# Mutations of a nanobody against an ImmA/IrrE family metallo-endopeptidase

The nanobody covers a patch of strands, neighbouring loops and a short stretch of helix on its target, an ImmA/IrrE family metallo-endopeptidase from Alphaproteobacteria. Aromatic side chains lie among charged ones on this surface, which meets both the nanobody's three CDR loops and its framework.

Target sequence: MLDTIPGRVRWDVAKAKADSLTCKFERPPIPVRAIAEGTGVDVVFADFGKHSNSVAGFCDFRGERLYVNRDDKPERQTFTIAHELGHWLLHKELFERSPDAYAVLPRHAVANNRSVLEKEANHFAAHLLVPSRLLRPVMRASTVSSLAEAFGVSYTMMSFRVANEER

Starting nanobody: DVQLVESGGGLVQPGGSLRLSCAASGDTFSIILTGWYRQAPGKQRELVATIFSGGSTYYADSVKGRFTISRDNAKNTVYLQMNSLRPEDTAVYYCNAIGLLSSGGLVEYWGQGTLVTVSS

Co-folded model of the target and the binder:
């Protein structure tokens, strides 16, 4: 039968997909736009005008595009690209089976970030932008601030990644 | 809710021009982008051009330099000016919009389509 939204978050699937895309890169930062475009989707920096404070970006499966708010700071744009790429790679089958229901996946469509799809996209983005392979060798000799700068991510994101790698 | 109505399709010779119109009605403030797709017989629907609510534009490579998307806010109408038309531009052209709901979700709207035929 056709697939529906997964019953639980597929943490391992999201991480494995992210790792497969970054395995050839020897140093940060991860070229997320180039990776995204290499998967067959275009990254478009969009002018949302009066909606600029309400929309960070979204995945448009029908248009084969990831839209990113051009007014956001670079680190936020980087995360948005990685997050929407997660939807493109992990959730395209939902669009293929139910195009009218899943033509677009907005990053913040629901006020609650606990949705299975959003959690999968967030986990994918975190591991894509900060792969364990690149983080582990340097994390004990570096501050969170310097790591965040080197990887091109926010302090909050890097803080999460370092904490998760220590477990 | 938003309704989209296309017009301006027709038969034109190679090298000719047409202007398509997409009139929007209803909750038009909610629209964050409007675009044109086209679908030739036996092919998948493909994105042609997009205009964002902030006014910037984006084009498929196949139409850059020949097609121009624009908007008249007073009429709630988006236009696609198609110049230097080629037989491969023959398709049904669909207006499309993405709306932002008050709930924060996104919704997709479609027009009925307008046929463009480029033939001698």
């Amino acid at each position: 039968m056709l697939d529906t939204i997964p019953g639980r978050v597929r943490w391992d699937v999201a991480k494995a997909k992210a790792d497969s895309l970054t395995c050839k890169f020897e140093r940060p930062p991860i070229p997320v736009r180039a990776i995204a475009e290499g998967t067959g989707v275009d990254v478009v920096f969009a002018d949302f005008g009066k909606h600029s404070n309400s929309v960070a970006g979204f995945c448009d499966f029908r248009g084969e595009r990831l839209y990113v708010n051009r007014d956001d700071k670079p680190e936020r744009q980087t995360f948005t690209i990685a997050h929407e790429l997660g939807h493109w790679l992990l959730h395209k089958e939902l669009f293929e089976r139910s195009p009218d229901a899943y033509a677009v996946l907005p990053r913040h469509a629901v006020a609650n970030n606990r949705s299975v799809l959003e959690k999968e996209a967030n986990h994918f983005a975190a591991h894509l932008l900060v792969p364990s392979r690149l983080l582990r060798p340097v994390m004990r000799a570096s501050t969170v601030s310097s790591l965040a700068e080197a990887f091109g991510v926010s302090y909050t994101m890097m803080s999460f990644r370092v904490a998760n790698e220590e477990r | 809710d938003v309704q989209l109505v296309e017009s301006g399709g027709g038969l034109v010779q190679p090298g000719g021009s047409l202007r398509l119109s997409c009139a929007a009605s209803g909750d038009t403030f909610s629209i964050i982008l409007t675009g044109w797709y086209r679908q030739a017989p036996g092919k998948q629907r493909e994105l042609v051009a997009t205009i964002f609510s902030g006014g910037s534009t984006y084009y498929a490579d196949s139409v850059k330099g020949r097609f121009t998307i624009s908007r008249d806010n007073a009429k709630n109408t988006v236009y696609l000016q198609m110049n230097s038309l080629r037989p491969e531009d023959t398709a049904v052209y669909y207006c499309n919009a993405i709306g932002l709901l008050s709930s924060g979700g996104l919704v997709e709207y479609w027009g009925q389509g307008t046929l463009v035929t480029v033939s001698s």

Every structure and outcome here comes from computation, with no measured affinity behind it. Residues are numbered sequentially along each chain, without an antibody numbering scheme. Each round mutates the running best, initially the starting nanobody, and is compared with it.

## Round 1: serine 30 to asparagine, isoleucine 98 to methionine

Ser30 in CDR1 grazes target His51, while Ile98 in CDR3 packs against target Phe58. The pair leaves predicted binding essentially unchanged and is not kept. Asn30 remains peripheral, and Met98 reaches the target's Val104 as well as Phe58, an extra hydrophobic contact that brings no evident gain.

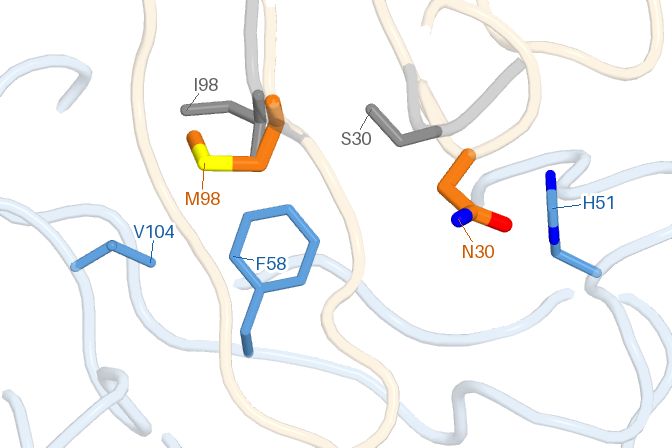
Isoleucine 98 to methionine and serine 30 to asparagine near target His51, Phe58 and Val104, with old side chains gray, new ones orange and target residues blue. Only one of the repeated predictions is pictured each time, with dashes for its possible hydrogen bonds; only those that persist from model to model count as bonds in the text.

## Round 2: phenylalanine 52 to leucine, glutamate 108 to aspartate

Phe52 in CDR2 rests on target Ala46, Asp47 and Tyr67. Glu108 in CDR3 forms a salt bridge with target Arg62 but lies near the like-charged Asp60. Together the mutations are predicted to weaken binding and are discarded. Asp108 keeps the bridge, while Leu52 trades target Asp47 for Phe48 and the pose shifts. Leucine may fill this site less well than a flat ring.

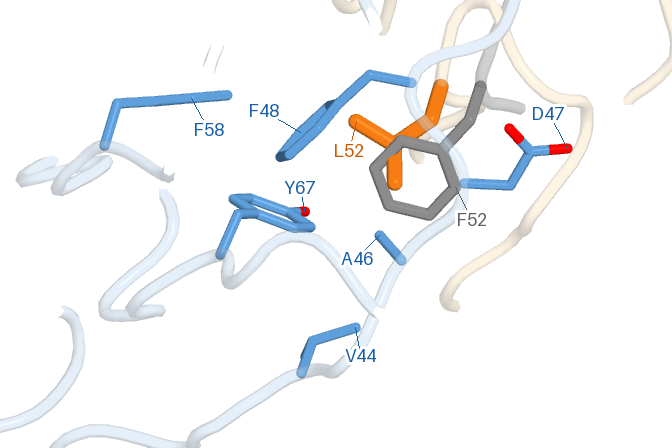
Phenylalanine 52 to leucine among target Ala46, Asp47, Phe48 and Tyr67.

## Round 3: glutamate 108 to serine

Glu108, between target Arg62 and Asp60, now changes alone. Predicted binding stays about level, so the running best stands. Ser108 merely brushes target Ala103. Losing the attraction and the repulsion together may roughly cancel, which also points tentatively to Leu52 as the liability in round 2.

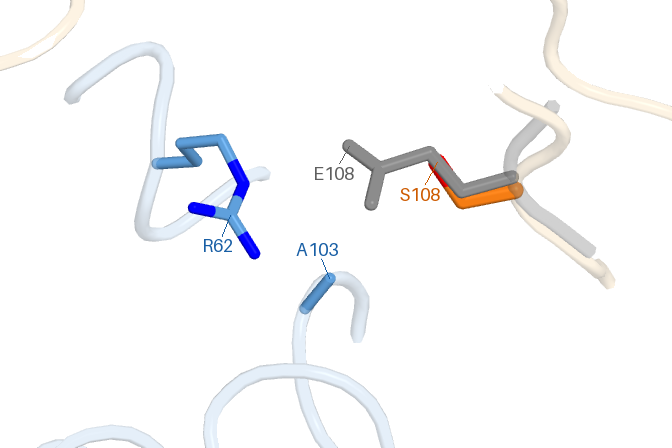
Glutamate 108 to serine near target Arg62 and Ala103.

## Round 4: phenylalanine 29 to aspartate

Phe29 in CDR1 lies against target Lys50 and His51, with its backbone hydrogen-bonded to His51. This mutation is predicted to strengthen binding and enters the running best. Asp29 preserves the backbone bond and forms a salt bridge with Lys50. A carboxylate probably suits this charged loop better than a hydrophobic ring.

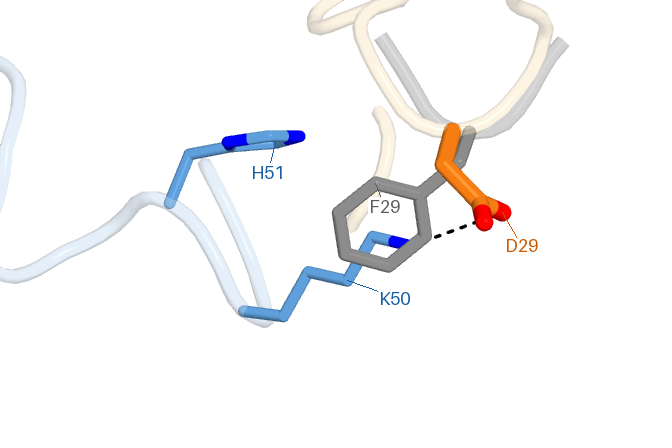
Phenylalanine 29 to aspartate beside target Lys50 and His51.

## Round 5: serine 53 to alanine, glycine 105 to alanine

Ser53 in CDR2 hydrogen-bonds to the backbone of target Phe48, and Gly105 in CDR3 only skims target His108. The double mutation is predicted to strengthen binding, and both alanines are carried forward. Ala53 packs against Phe48 and Ala105 against His108. Nanobody Gly104 and Leu106 also gain backbone hydrogen bonds to the backbones of target Ala109 and Arg107, respectively. Better seating of CDR3 could explain the gain, although neither alanine is tested alone.

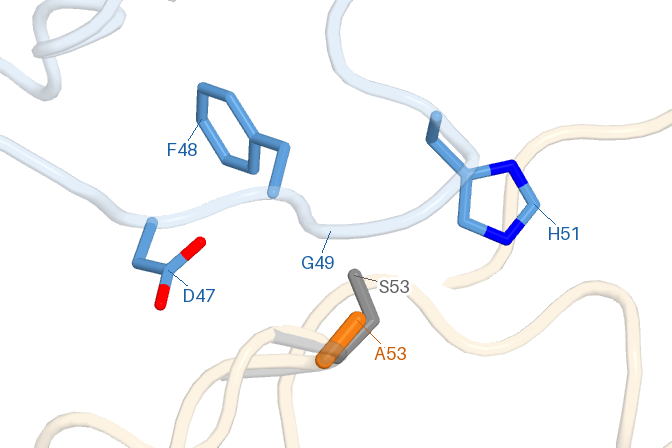
Serine 53 to alanine near target Asp47, Phe48, Gly49 and His51.

## Round 6: isoleucine 98 to serine, serine 103 to arginine

In the running best, Ile98 lightly touches target Phe58 and Val104, and Ser103 in CDR3 grazes target His108. These mutations are predicted to weaken binding sharply and are dropped. Ser98 has no steady contact, Arg103 barely reaches target Arg114, and nanobody Gly104 loses its backbone bond. Removing hydrophobic bulk or bringing two positive charges together could each unsettle CDR3.

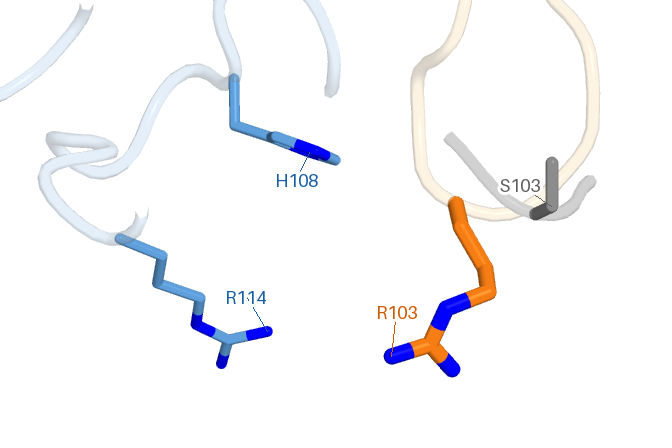
Serine 103 to arginine near target His108 and Arg114.

## Round 7: tyrosine 58 to glycine, leucine 106 to tyrosine

Tyr58 in CDR2 packs against target Val44 and Arg65 and hydrogen-bonds to Asp42. Leu106 sits against target Phe58, Val104 and Ala109. The combination is predicted to weaken binding, leaving the running best in place. Gly58 makes no lasting contact, while Tyr106 keeps leucine's partners and adds target His108. Emptying position 58 is a plausible cost, but the larger ring at 106 may contribute.

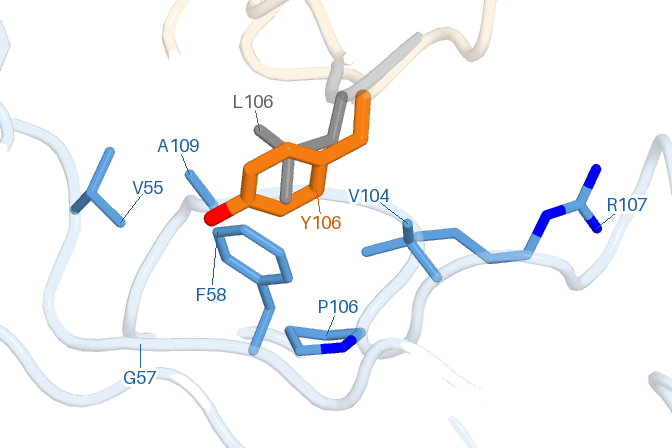
Leucine 106 to tyrosine among target Phe58, Val104, Arg107 and Ala109.

## Round 8: glycine 54 to asparagine

Gly54 in CDR2 makes a backbone-to-backbone hydrogen bond with target Asp47. A large predicted weakening of binding follows, and glycine stays. Asn54 leans on Asp47 without that bond, and nanobody Phe52 loses its own contact with Asp47. Glycine probably permits a close approach or backbone shape that a side chain hinders.

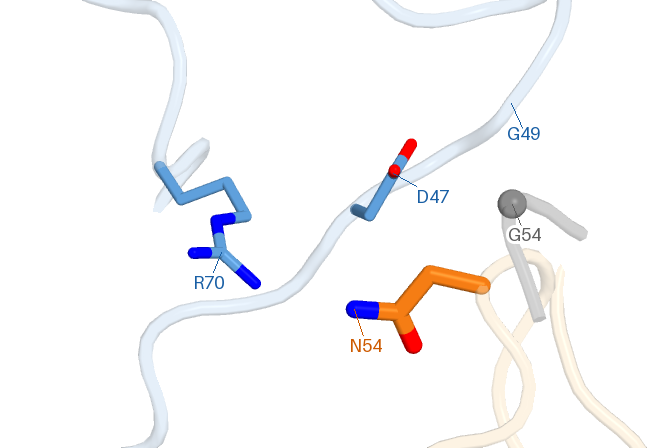
Glycine 54 to asparagine near target Asp47, Gly49 and Arg70.

## Round 9: glycine 55 to isoleucine

The neighbouring Gly55 has only a glancing contact with target Asp47. Isoleucine is predicted to weaken binding greatly and is rejected. It presses against Asp47, the pose shifts, and nanobody Asp29 moves its backbone bond from target His51 to Lys50. A branched hydrophobic group seems ill suited to this turn beside an acid.

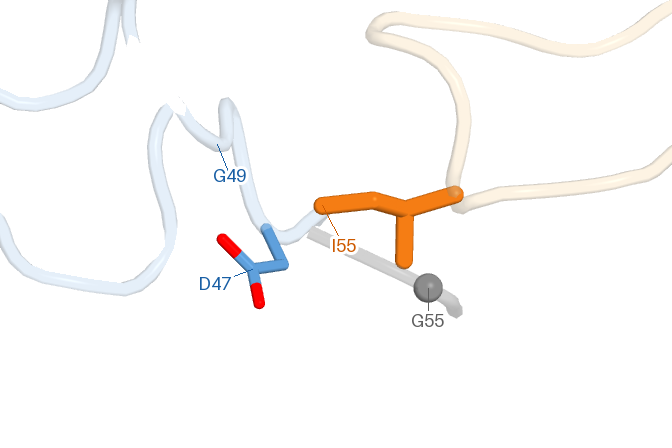
Glycine 55 to isoleucine near target Asp47 and Gly49.

## Round 10: isoleucine 31 to valine, isoleucine 98 to phenylalanine

Ile31 in CDR1 brushes target His51, as Ile98 does target Phe58 and Val104. Changing both is predicted to weaken binding, so neither is retained. Val31 remains marginal. Phe98 packs against target Phe58 and Asp60, but nanobody Gly104 and Ala105 lose their holds on target Ala109 and His108. The ring may gain its contacts at the expense of the rest of CDR3.

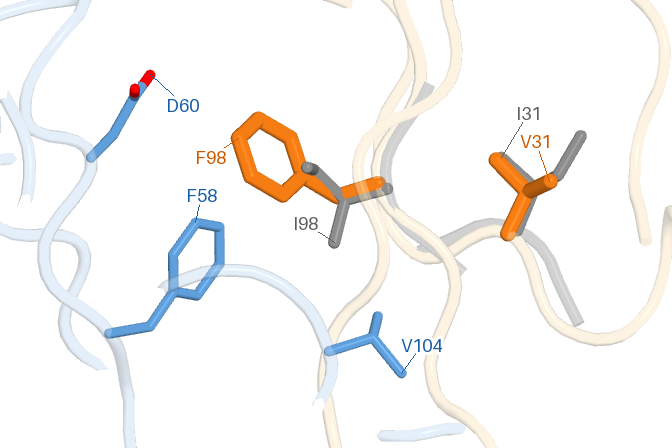
Isoleucine 98 to phenylalanine and isoleucine 31 to valine, with target Phe58, Asp60 and Val104.

## Round 11: glycine 54 to asparagine, tyrosine 58 to threonine

Gly54 bonds to the backbone of target Asp47, and Tyr58 contacts target Asp42, Val44 and Arg65. The pair is predicted to weaken binding, though less than Asn54 alone, and is set aside. Asn54 hydrogen-bonds to Asp47, but the backbone-to-backbone link is again missing. Thr58 hydrogen-bonds to Arg65, so a small polar residue there may offset part of the loss.

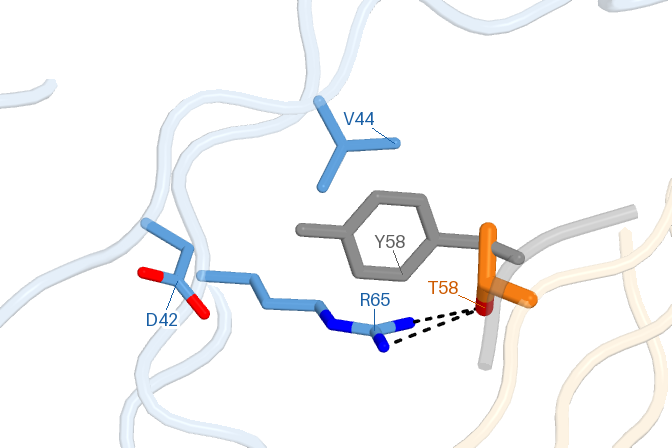
Tyrosine 58 to threonine near target Asp42, Val44 and Arg65.

## Round 12: leucine 106 to isoleucine

Leu106 packs against target Phe58, Val104 and Ala109 and pairs its backbone with Arg107. Its isomer is predicted to weaken binding and is not adopted. Ile106 keeps all these contacts and adds target His108, so the local contacts do not explain the result. Farther away, nanobody Arg45 approaches the like-charged target Arg62, and framework Tyr37 loses a hydrogen bond to the backbone of target Gly63.

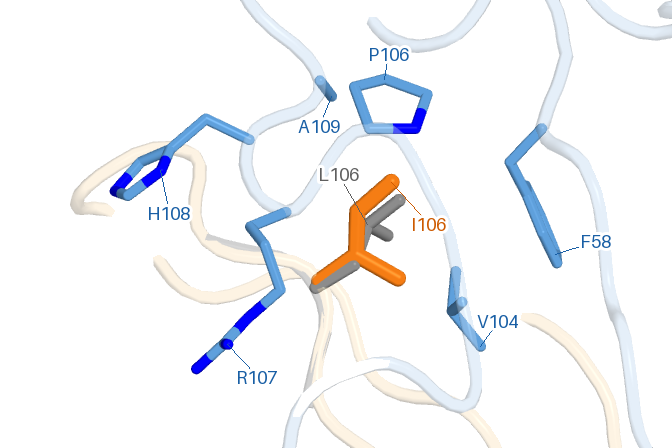
Leucine 106 to isoleucine among target Phe58, Val104, His108 and Ala109.

## Round 13: leucine 33 to tyrosine, glycine 55 to threonine

Leu33 in CDR1 rests on target Tyr67, and Gly55 skims target Asp47. This pair is predicted to weaken binding severely, and the running best is unchanged. Tyr33 still meets Tyr67 and the Thr55 backbone bonds to Asp47, but nanobody Tyr37 loses contact with target Gly63. Like isoleucine, threonine branches close to the backbone and may strain the turn, although Tyr33 could share responsibility.

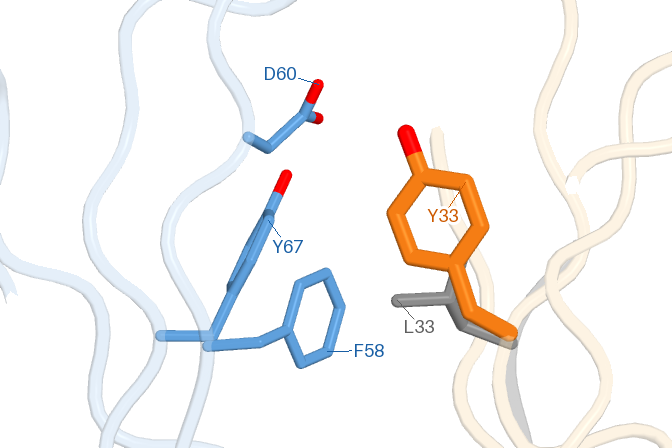
Leucine 33 to tyrosine near target Phe58, Asp60 and Tyr67.

## Round 14: aspartate 29 to asparagine, phenylalanine 52 to isoleucine

Asp29 holds the salt bridge to target Lys50, while Phe52 spans target Val44, Ala46, Asp47 and Tyr67. Predicted binding weakens markedly, and both mutations are discarded. Asn29 offers Lys50 only a neutral hydrogen bond, and Ile52 gains target Phe48 but loses Val44 and Asp47. Losing either the charge or the ring could be costly, consistent with rounds 4 and 2.

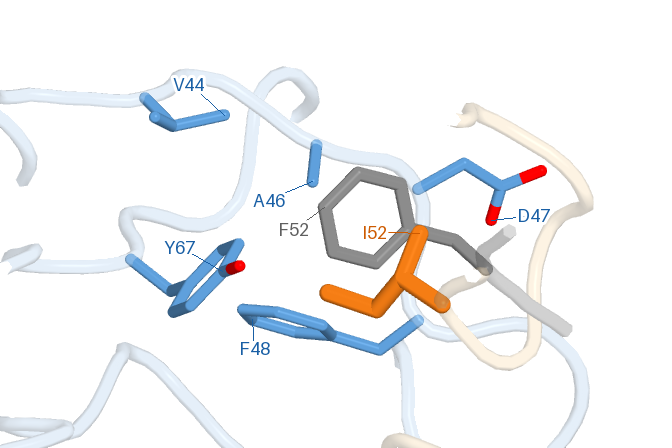
Phenylalanine 52 to isoleucine among target Val44, Ala46, Asp47, Phe48 and Tyr67.

## Round 15: glycine 54 to leucine, tyrosine 59 to serine

Gly54 pairs with the backbone of target Asp47, whereas Tyr59 in CDR2 has no steady target contact. The mutations are predicted to weaken binding and go no further. Ser59 grazes target Arg65, and Leu54 packs against target Asp47 and Gly49 without the backbone bond. As with asparagine, side-chain contact appears a poor substitute for that bond.

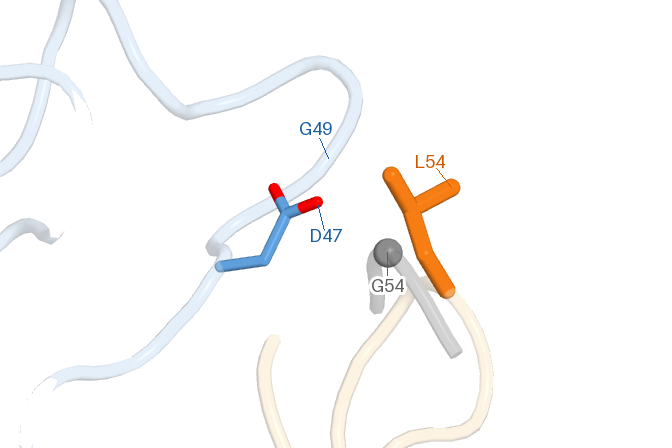
Glycine 54 to leucine beside target Asp47 and Gly49.

## Round 16: leucine 33 to asparagine, tyrosine 58 to aspartate

Leu33 touches target Tyr67, and Tyr58 lies across target Val44 and Arg65 while bonding to Asp42. These mutations are predicted to strengthen binding, and both join the running best. Asn33 only brushes target Phe58. Asp58 keeps the packing, forms a salt bridge with Arg65 and hydrogen-bonds to Tyr67. Nanobody Ile31 and Tyr37 also gain hydrogen bonds, to target His51 and Asp60 respectively. Charge pairing is a likely contributor, though Asn33 may also help.

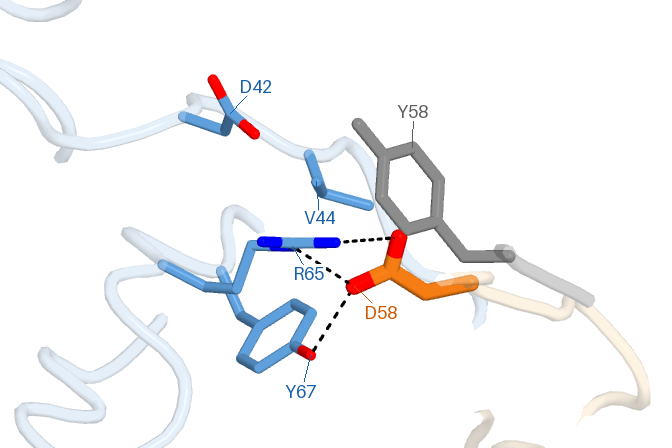
Tyrosine 58 to aspartate among target Asp42, Val44, Arg65 and Tyr67.

## Round 17: alanine 53 to serine, aspartate 58 to tyrosine

Ala53 now lightly touches the target loop around Phe48, and Asp58 engages target Val44, Arg65 and Tyr67. Restoring both starting residues is predicted to weaken binding greatly, so the running best stands. Ser53 regains its bond to the Phe48 backbone, and Tyr58 hydrogen-bonds to target Asp42 and Arg65, but the salt bridge and the Tyr67 bond disappear. Since Asn33 remains, the loss suggests that Asp58, Ala53 or both matter.

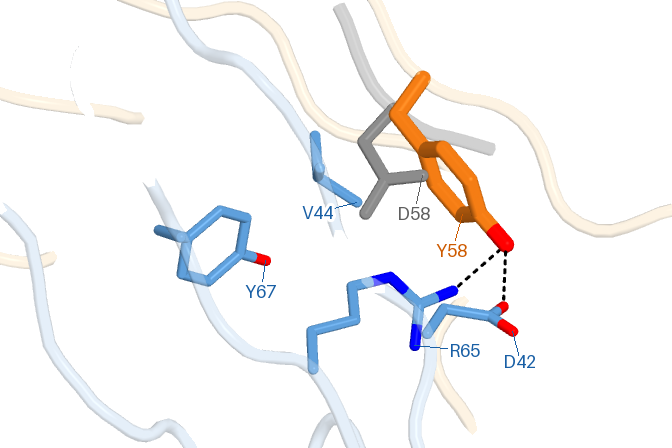
Aspartate 58 to tyrosine among target Asp42, Val44, Arg65 and Tyr67.

## The final design and the target's preferences

The best design overall comes from round 16 and carries Asp29, Asn33, Ala53, Asp58 and Ala105. Its interface is modelled with confidence, and it is predicted to bind far more strongly than the starting nanobody.

Final nanobody: DVQLVESGGGLVQPGGSLRLSCAASGDTDSIINTGWYRQAPGKQRELVATIFAGGSTDYADSVKGRFTISRDNAKNTVYLQMNSLRPEDTAVYYCNAIGLLSSGALVEYWGQGTLVTVSS

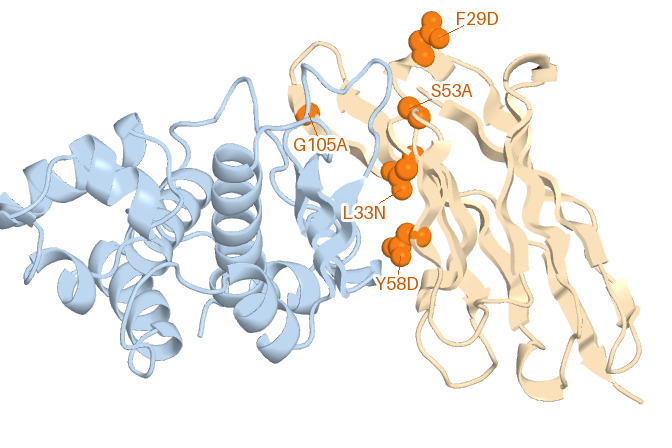
The final complex, with the target pale blue, the nanobody pale orange and side chains that differ from the start as orange spheres.

The predictions favor acidic side chains at nanobody positions 29 and 58, facing target Lys50 and Arg65, although only Asp29 is tested alone. Between them they favor an aromatic ring at 52, against target Ala46, Phe48, Phe58 and Tyr67. In CDR3 they prefer leucine at 106, packed on target Phe58 and backbone-bonded to Arg107. Alanines at 53 and 105 are favored as a pair, and position 108 tolerates losing its charge. Nanobody Ile32, Tyr37, Leu47 and Trp110 also carry the interface but are never varied.

The predictions disfavor replacing Gly54 or Gly55 beside target Asp47 and, less certainly, shrinking Phe52 or straying from a medium-sized aliphatic residue at 98. Added packing is a poor guide on this surface, where complementary charges and intact backbone hydrogen bonds more often accompany stronger predicted binding.